The target is a DUF3077 domain-containing protein.

Target sequence: MTTDNGKTPLTPGKTRFYQGEGKDAQPLFCIEPGIPCQHAREQASELMDYVRHLTLVGVMDEDPRMVWAAHYLSALAKALMDDAELGMAH

Starting minibinder sequence: MKKKYRVYIILASDPPGEPPYPLIEVDAKNYSKEEVEKILEEYAELVKESVGDKITVIVEEVEE

Backbone model:
């Protein structure tokens, strides 16, 4: 993966993230290849805003379902950022 | 021939119209389309319940 000609770098689709421990020990989802890295980072930022709200609601309402949702969305957000970092690296 | 699922997750802040990019690829051997939809739609519903924003999940089967 290279960005030396000024083109928009794209995610390589190499970052996998963990679905959950109760079903499989291995990551089941993978970031799609071909996402513009800037877009992937923007999507990750938006997802983290949802994570902030879900964790607050989970605490205030004592609702562990909201905390689990935040856990899964943050895993996706992190995977997007990691794969975008790979796509921007030389 | 291999089967995969592409998952589009459309956030409320995304531009209107078609989803621009799939975000997640899933190996079809491990999950049915319905299982993937159920898992992700459950989290979308929790976002709607807590934040009020709709996240739309679209799961597309793709053959190579």
């Amino acid at each position: 993966m290279t960005t030396d000609n000024g083109k928009t770098p794209l995610t390589p689709g190499k970052t996998r993230f963990y679905q959950g421990e109760g079903k499989d020990a291995q990551p089941l989802f993978c970031i799609e290849p071909g996402i513009p890295c800037q877009h992937a980072r923007e999507q990750a930022s938006e997802l983290m805003d949802y994570v902030r709200h879900l964790t607050l609601v989970g605490v205030m309402d004592e609702d562990p379902r909201m905390v689990w949702a935040a856990h899964y969305l943050s895993a996706l957000a992190k995977a997007l950022m990691d794969d975008a970092e790979l796509g921007m690296a030389h | 021939m291999k089967k995969k699922y592409r998952v589009y997750i459309i956030l409320a802040s995304d531009p209107p119209g078609e989803p621009p990019y799939p975000l997640i690829e899933v190996d079809a051997k491990n999950y049915s389309k319905e299982e993937v939809e159920k898992i992700l739609e459950e989290y979308a519903e929790l976002v709607k319940e807590s934040v009020g924003d709709k996240i739309t999940v679209i799961v597309e089967e793709v053959e190579e």

Nothing here was measured in a lab: the structures and the effects on binding are all computed predictions.

Round 1. Does R6Y/Y21L/P22N improve or worsen binding? The binder's Arg6, on its first strand, forms a salt bridge with target Glu32. In a binder loop, Tyr21 rests against target Ile35, Pro36 and His39, and Pro22 against Glu32.

Result: It worsens predicted binding, so the starting design remains the incumbent, our best so far. Tyr6 gives up the salt bridge and Leu21 reaches only target His39. A new hydrogen bond from Asn22 to target Glu32 apparently cannot repay those losses.

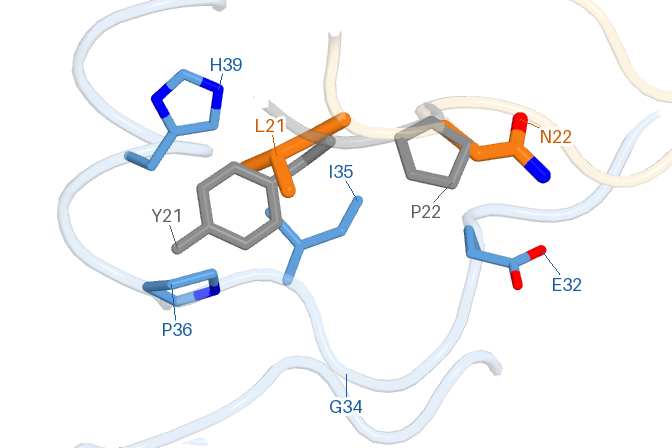
Y21L and P22N near target Glu32, Ile35, Pro36 and His39, with old side chains gray, new ones orange and target residues blue. Here and below, any dashes link polar atoms that lie close in one sampled model; the description keeps to bonds found in a majority of the models.

Round 2. Would S13A/L23I/Y43F make the binder better? Its loop residue Ser13 hydrogen-bonds to target Glu46, Leu23 on the second strand pairs backbones with target Glu32, and helix residue Tyr43 lies against target Ala69 and Tyr72.

Result: Probably not; it looks worse in the model. Ile23 keeps the pairing and adds target Leu80, but Ala13 loses the hydrogen bond and Phe43 leaves target Ala69. Either missing hydroxyl could be contributing.

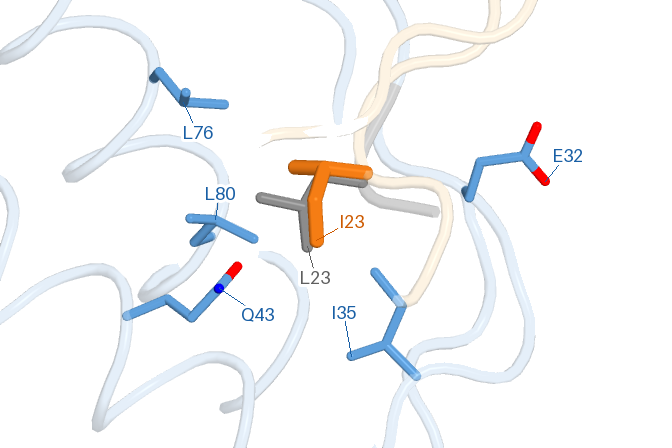
L23I beside target Glu32, Ile35, Leu76 and Leu80.

Round 3. Does L11M/I24P/Y31W affect binding? The binder's loop residue Leu11 touches target Glu46 and Leu47, its strand residue Ile24 nestles among target Phe17, Phe29 and Leu76, and its loop residue Tyr31 meets target Leu28.

Result: It seems to: predicted binding weakens sharply. The model cannot place this variant reliably, so there are no contacts to read. Proline is the natural suspect, since it lacks a backbone NH and tends to disrupt strands, but it was not tested alone.

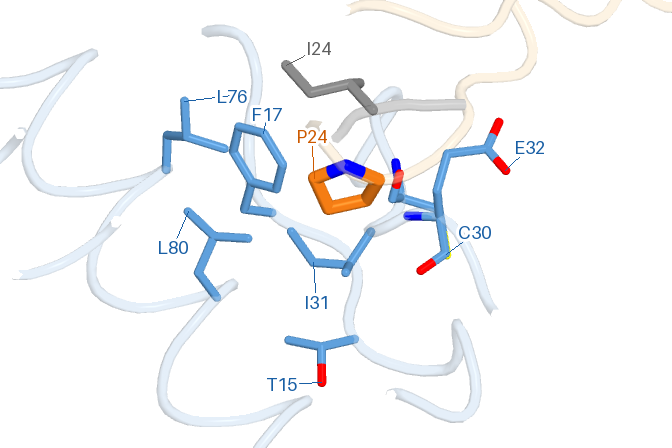
I24P, laid onto the earlier design's pose, near target Phe17, Cys30, Ile31 and Leu76.

Round 4. If Y43I/E49Y/S50I were built, would it beat the incumbent? Along the binder's helix, Tyr43 touches target Ala69 and Tyr72, and Ser50 touches target Val57 and Met66. Binder Glu49 also meets Met66 and forms a salt bridge with target Arg65, near the like-charged Asp63.

Result: Probably not; they are predicted to be about even. Ile43 adds target Leu73 and Ile50 adds target Leu54, while Tyr49 keeps only the methionine contact. Extra hydrophobic packing may offset losses such as the salt bridge.

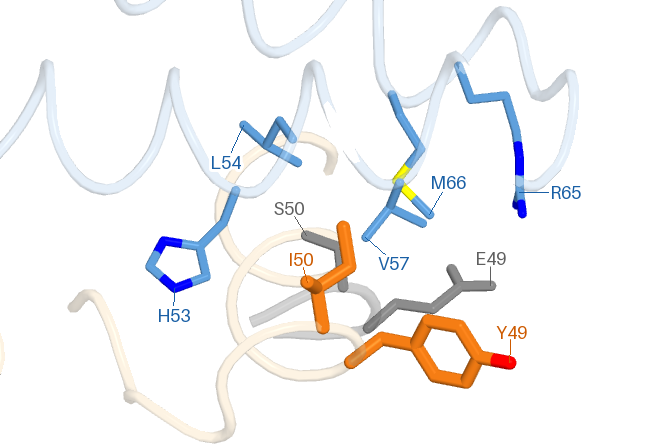
S50I and E49Y facing target Leu54, Val57, Arg65 and Met66.

Round 5. True or false: E25S/L40F/V51T would boost affinity? The binder's strand residue Glu25 pairs backbones with target Cys30 but puts a negative charge near target Glu32. On the binder's helix, Leu40 touches target Phe29, and Val51 touches target Tyr50 and His53.

Result: True, predicted affinity goes up, and this becomes the incumbent. Ser25 keeps the pairing and hydrogen-bonds to target Glu32, which also gains a salt bridge from binder Lys4. Binder Phe40 and Thr51 keep their predecessors' partners. Relief of charge repulsion is a plausible reason, though no replacement is isolated.

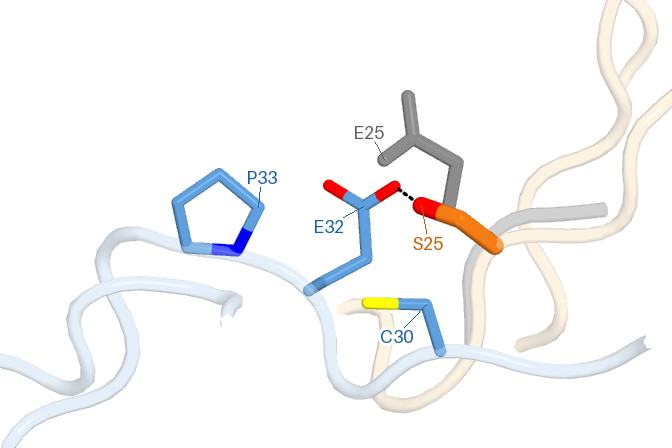
E25S alongside target Cys30, Glu32 and Pro33.

Round 6. Does binding survive Y21F/S25P/V26A intact? Binder Tyr21 covers target Ile35, Pro36 and His39. On the binder's second strand, Ser25 bonds to target Cys30 and Glu32, and Val26 touches target Phe29.

Result: No, it is predicted to weaken greatly. Phe21 only grazes target His39 and Gln43, while Ala26 still meets target Phe29. Pro25 retains a backbone bond to target Cys30, but target Glu32 loses its bonds to the serine and to binder Lys4. A strained strand and a loosened loop could both be responsible.

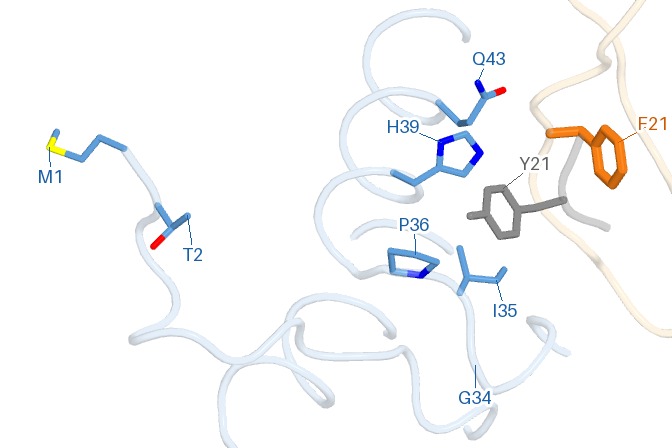
Y21F near target Ile35, Pro36, His39 and Gln43.

Round 7. Does R6Q/L11Q/D14E improve or worsen binding? Binder Arg6 has its salt bridge to target Glu32, Leu11 leans on target Glu46, and the binder's loop residue Asp14 brushes target Gln43.

Result: Neither; it looks neutral in the model, and the incumbent stays. Gln6 hydrogen-bonds to target Glu32, perhaps standing in for the salt bridge. Binder Gln11 makes only glancing contacts, and Glu14 makes no lasting ones.

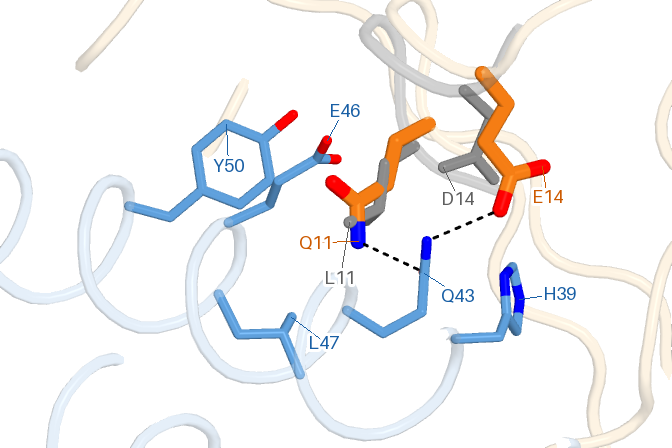
L11Q and D14E by target Gln43, Glu46, Leu47 and Tyr50.

Round 8. Would K4Y/P19T/S25I make the binder better? Its first-strand Lys4 and second-strand Ser25 both make polar bonds to target Glu32, while its loop residue Pro19 has no regular partner.

Result: Probably not; predicted binding looks unchanged. Neither Tyr4 nor Thr19 settles on the target, but Ile25 keeps the backbone pairing and lies against target Glu32 and Pro33. That packing may compensate, suggesting that the lost polar bonds are replaceable.

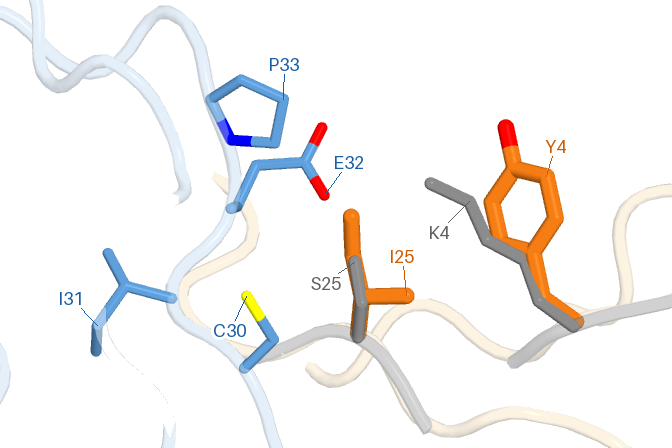
S25I and K4Y near target Cys30, Glu32 and Pro33.

Round 9. Does L23E/N30G/F40M affect binding? Binder Leu23 pairs backbones with target Glu32, binder Asn30 sits in a loop without a lasting target contact, and binder Phe40 meets target Phe29.

Result: It seems to: modelled binding weakens. Yet Glu23 adds target Ile35 and a hydrogen bond to target Gln43, and Met40 adds target Tyr72, so the contacts do not explain the drop. Partly burying a charge, or loosening a loop with glycine, might carry a hidden cost.

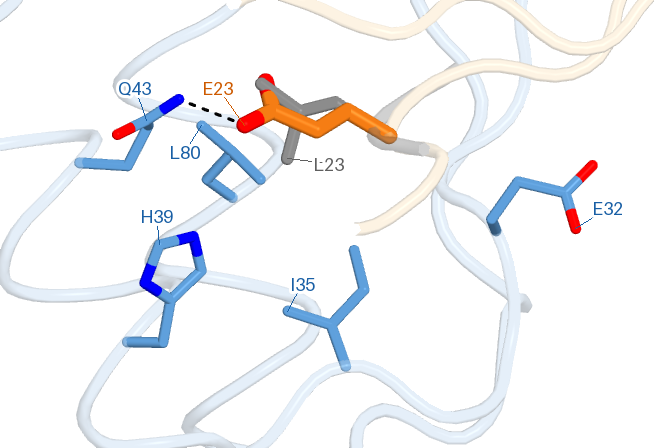
L23E among target Glu32, Ile35, Gln43 and Leu80.

Round 10. If R6Q/I9M/E49K were built, would it beat the incumbent? On the binder's first strand, Arg6 pairs with target Glu32, and Ile9 skims target Gln43 and Leu76. Binder Glu49 is attracted to target Arg65 and repelled by target Asp63.

Result: Probably not; the model has them about even. Gln6 again hydrogen-bonds to target Glu32, and binder Met9 stays peripheral. Lys49 forms a salt bridge with target Asp63 but sits near the positive Arg65, so reversing the charge may just exchange one compromise for another.

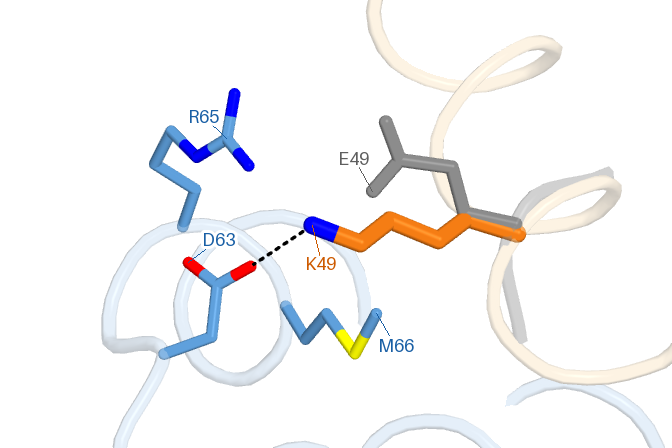
E49K beside target Asp63, Arg65 and Met66.

Round 11. True or false: I9L/E49K/S50A would boost affinity? Binder Ile9 lightly touches target Gln43 and Leu76, Glu49 faces target Asp63 and Arg65, and Ser50 rests on target Val57 and Met66.

Result: True, computed affinity goes up, and all three replacements join the incumbent. Leu9 remains marginal, Lys49 bridges to target Asp63, and Ala50 adds target Leu54. Because E49K also appeared in the neutral round 10, alanine is a tempting explanation: it favors helices and spares a greasy patch a hydroxyl. Its contribution is not isolated, however.

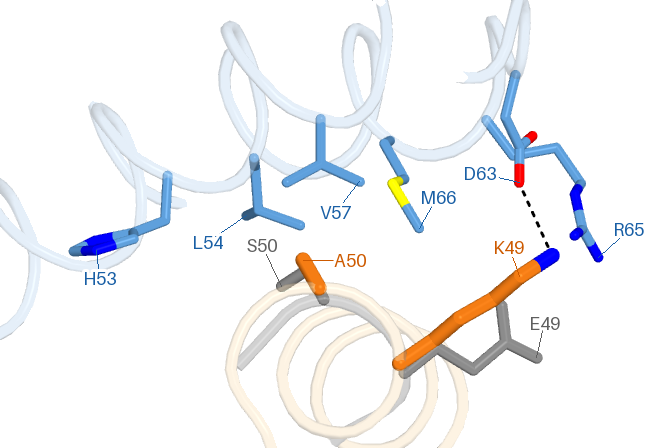
S50A and E49K facing target Leu54, Val57, Asp63, Arg65 and Met66.

Round 12. Does binding survive E18Q/F40L/L46W intact? The binder's loop residue Glu18 grazes target His39. On its helix, Phe40 meets target Phe29, and Leu46 touches target Arg65 and Ala69.

Result: No, it weakens in the prediction. Gln18 gains a hydrogen bond to target His39 and Trp46 spreads onto target Asp63 and Met66, but Leu40 loses hold of target Phe29 and binder Tyr43 leaves target Leu73. Leucine reached that phenylalanine in the starting design, so the bulky tryptophan may be shifting the helix.

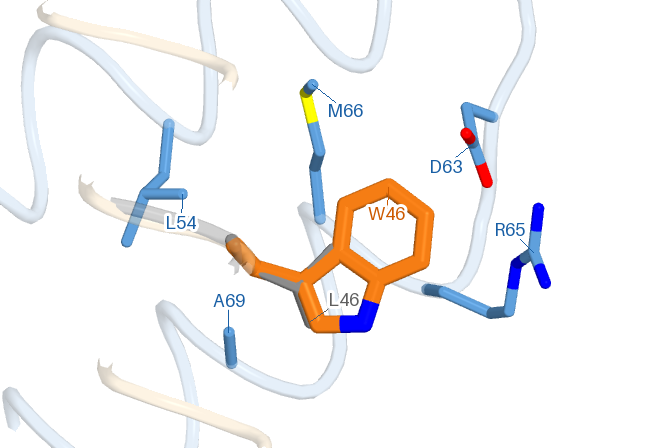
L46W near target Asp63, Arg65, Met66 and Ala69.

Round 13. Does L11F/D14H/I55M improve or worsen binding? All three sit in binder loops. Leu11 now touches target Glu46, Leu47 and Tyr50, Asp14 lies near the like-charged target Glu46, and Ile55 meets target Tyr50.

Result: It improves predicted binding, giving a new incumbent. Phe11 keeps leucine's partners and adds target Gln43, Met55 stays on target Tyr50, and His14 makes no consistent contact. Broader coverage by the aromatic ring and the removal of a repelling charge may both help.

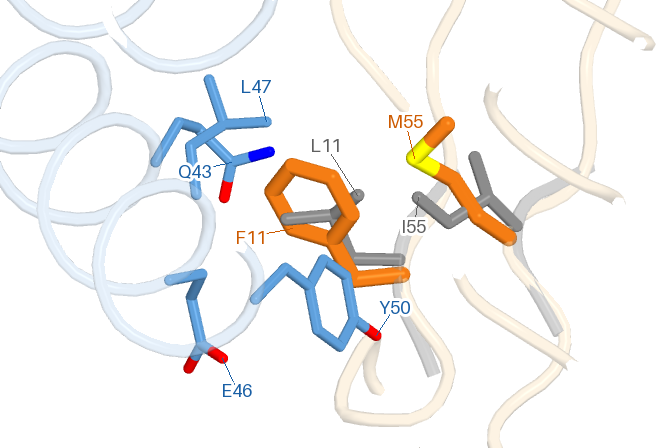
L11F and I55M by target Gln43, Glu46, Leu47 and Tyr50.

Round 14. Would Y43F/K49E/T51M make the binder better? Its Tyr43 now hydrogen-bonds to target Gln19 and touches target Ala69, Tyr72 and Leu73. Binder Lys49 rests on target Met66 near Arg65, and binder Thr51 on target Tyr50 and His53.

Result: Probably not; it is predicted to be worse. Glu49 regains its bridge to target Arg65 and Met51 keeps the same partners, but Phe43 loses target Gln19 and Leu73. Both variants carrying Y43F have fallen short, which hints that phenylalanine is a poor substitute here, although neither tests it alone.

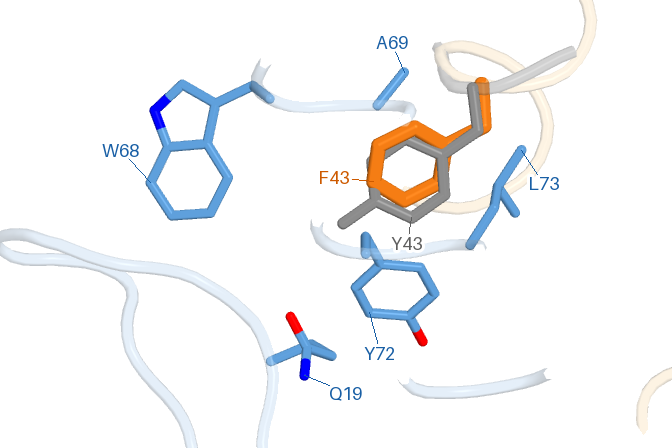
Y43F beside target Gln19, Ala69, Tyr72 and Leu73.

Round 15. Does F11L/S25T/A50T affect binding? Binder Phe11 spans target Gln43, Glu46, Leu47 and Tyr50. Binder Ser25 bonds to target Cys30 and Glu32, and Ala50 fits against target Leu54, Val57 and Met66.

Result: It seems to: binding is expected to weaken. Leu11 no longer reaches target Tyr50, nor does binder Met55. Thr25 keeps serine's hydrogen bonds, but binder Lys4 loses its salt bridge. These losses may outweigh the new contact between Thr50 and target His53.

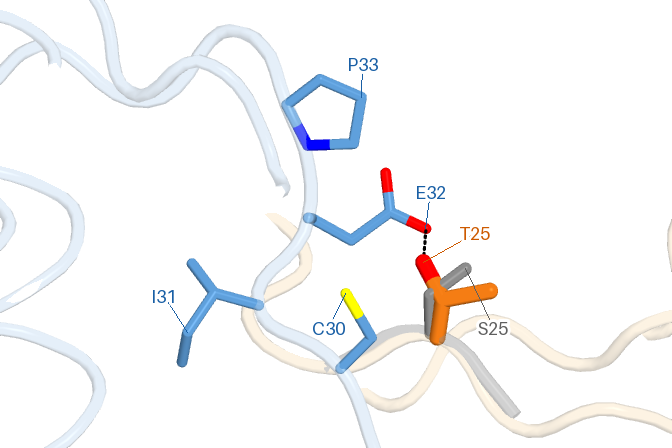
S25T alongside target Cys30, Ile31, Glu32 and Pro33.

Round 16. If F11Y/S25G/I39V were built, would it beat the incumbent? Binder Phe11 lies along the target helix from Gln43 to Tyr50, Ser25 offers its hydroxyl to target Glu32, and the binder's helix residue Ile39 touches target Gln19.

Result: Probably not; it is predicted to fall short. Tyr11 adds hydrogen bonding to target Gln43, but Gly25 keeps only the backbone link to target Cys30, and Val39 hardly reaches target Gln19. Glycine's flexibility may also make the paired strand less stable.

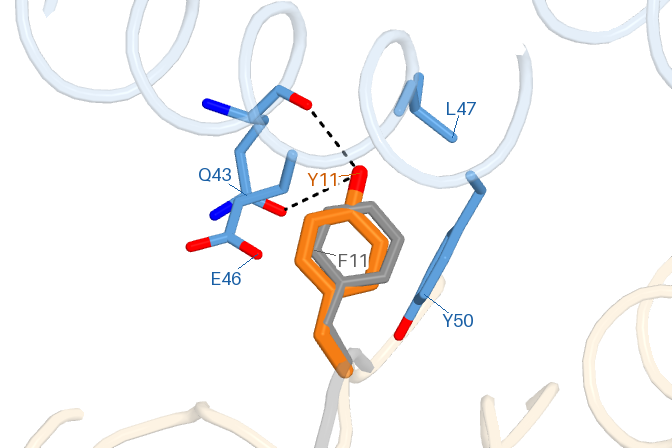
F11Y against target Gln43, Glu46, Leu47 and Tyr50.

Round 17. True or false: L23P/Y43T/A50P would boost affinity? Binder Leu23 pairs backbones with target Glu32. Binder Tyr43 engages target Gln19, Ala69, Tyr72 and Leu73, while Ala50 touches target Leu54, Val57 and Met66.

Result: False; predicted affinity falls steeply. Pro23 loses the backbone bond, Thr43 loses target Gln19 and Tyr72, and Pro50 trades target Met66 for His53. Binder Phe11 and Ser13 also let go of target Glu46. Prolines in both strand and helix probably distort the binding face.

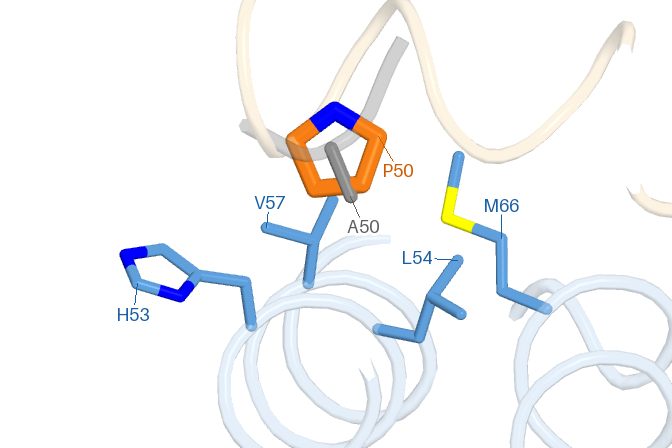
A50P near target His53, Leu54, Val57 and Met66.

Round 18. Does binding survive R6K/Y31F/K49R intact? Binder Arg6 rests against target Glu32, Tyr31 against target Leu28, and Lys49 against target Met66, close to Arg65.

Result: Yes, it is predicted to stay intact, and the incumbent holds. Lys6 keeps its contact, Phe31 adds target Phe29, and Arg49 bridges to target Asp63, while binder Ser25 loses its hydrogen bond to target Glu32. The small effects of these conservative replacements seem to cancel.

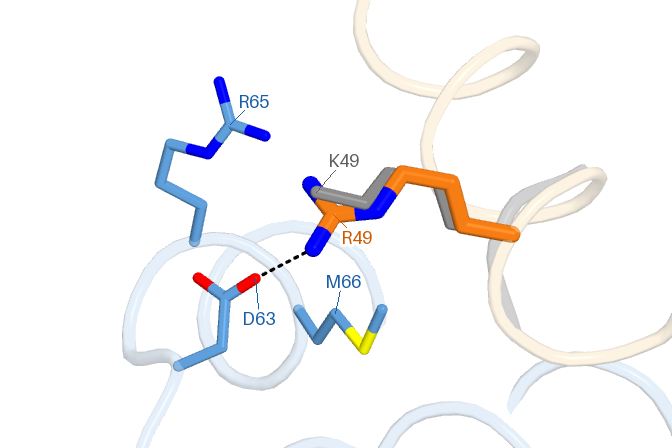
K49R beside target Asp63, Arg65 and Met66.

The best design overall is the incumbent from round 13, which combines E25S/L40F/V51T, I9L/E49K/S50A and L11F/D14H/I55M. It is predicted to bind far better than the start, with a confidently modelled interface.

Final sequence: MKKKYRVYLIFASHPPGEPPYPLISVDAKNYSKEEVEKIFEEYAELVKKATGDKMTVIVEEVEE

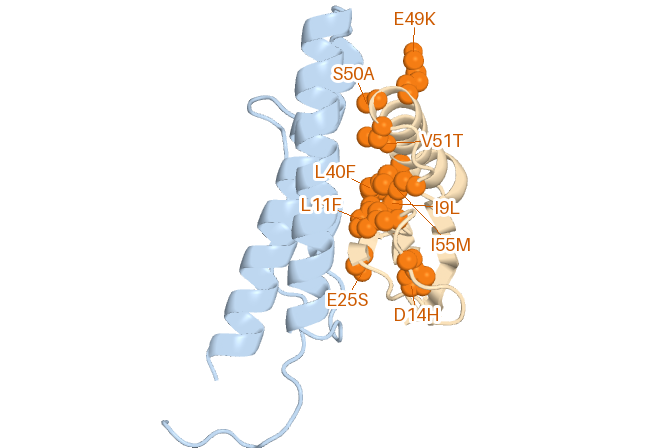
The whole final complex, with the target pale blue, the binder pale orange and side chains that differ from the start as orange spheres.

So what does this target want? The predictions favor an intact binder strand whose positions 23 and 25 pair with the backbone of target Glu32 and Cys30. Between them, hydrophobic Ile24 sits among target Phe17, Phe29 and Leu76. An uncharged side chain appears to suit binder position 25: the best design has serine, and a variant with isoleucine holds level, though those with threonine or glycine fall behind.

On the binder's helix, the predictions favor Phe40 against target Phe29, Tyr43 between target Gln19 and Tyr72, and a compact nonpolar Ala50 against target Leu54, Val57 and Met66. Binder position 49 faces mixed charges and seems to tolerate either sign. In the binder's loops, they favor aromatic Phe11 reaching target Tyr50, Tyr21 covering target Ile35, Pro36 and His39, and Ser13 bonding to target Glu46.

The clearest thing to avoid is proline in the binder's paired strand or helix, which features in every large predicted loss. Acidic side chains near target Glu32 or Glu46 also look unfavorable, as do phenylalanine at binder position 43 and tryptophan at 46. Since the replacements always come in groups, each of these preferences is an inference.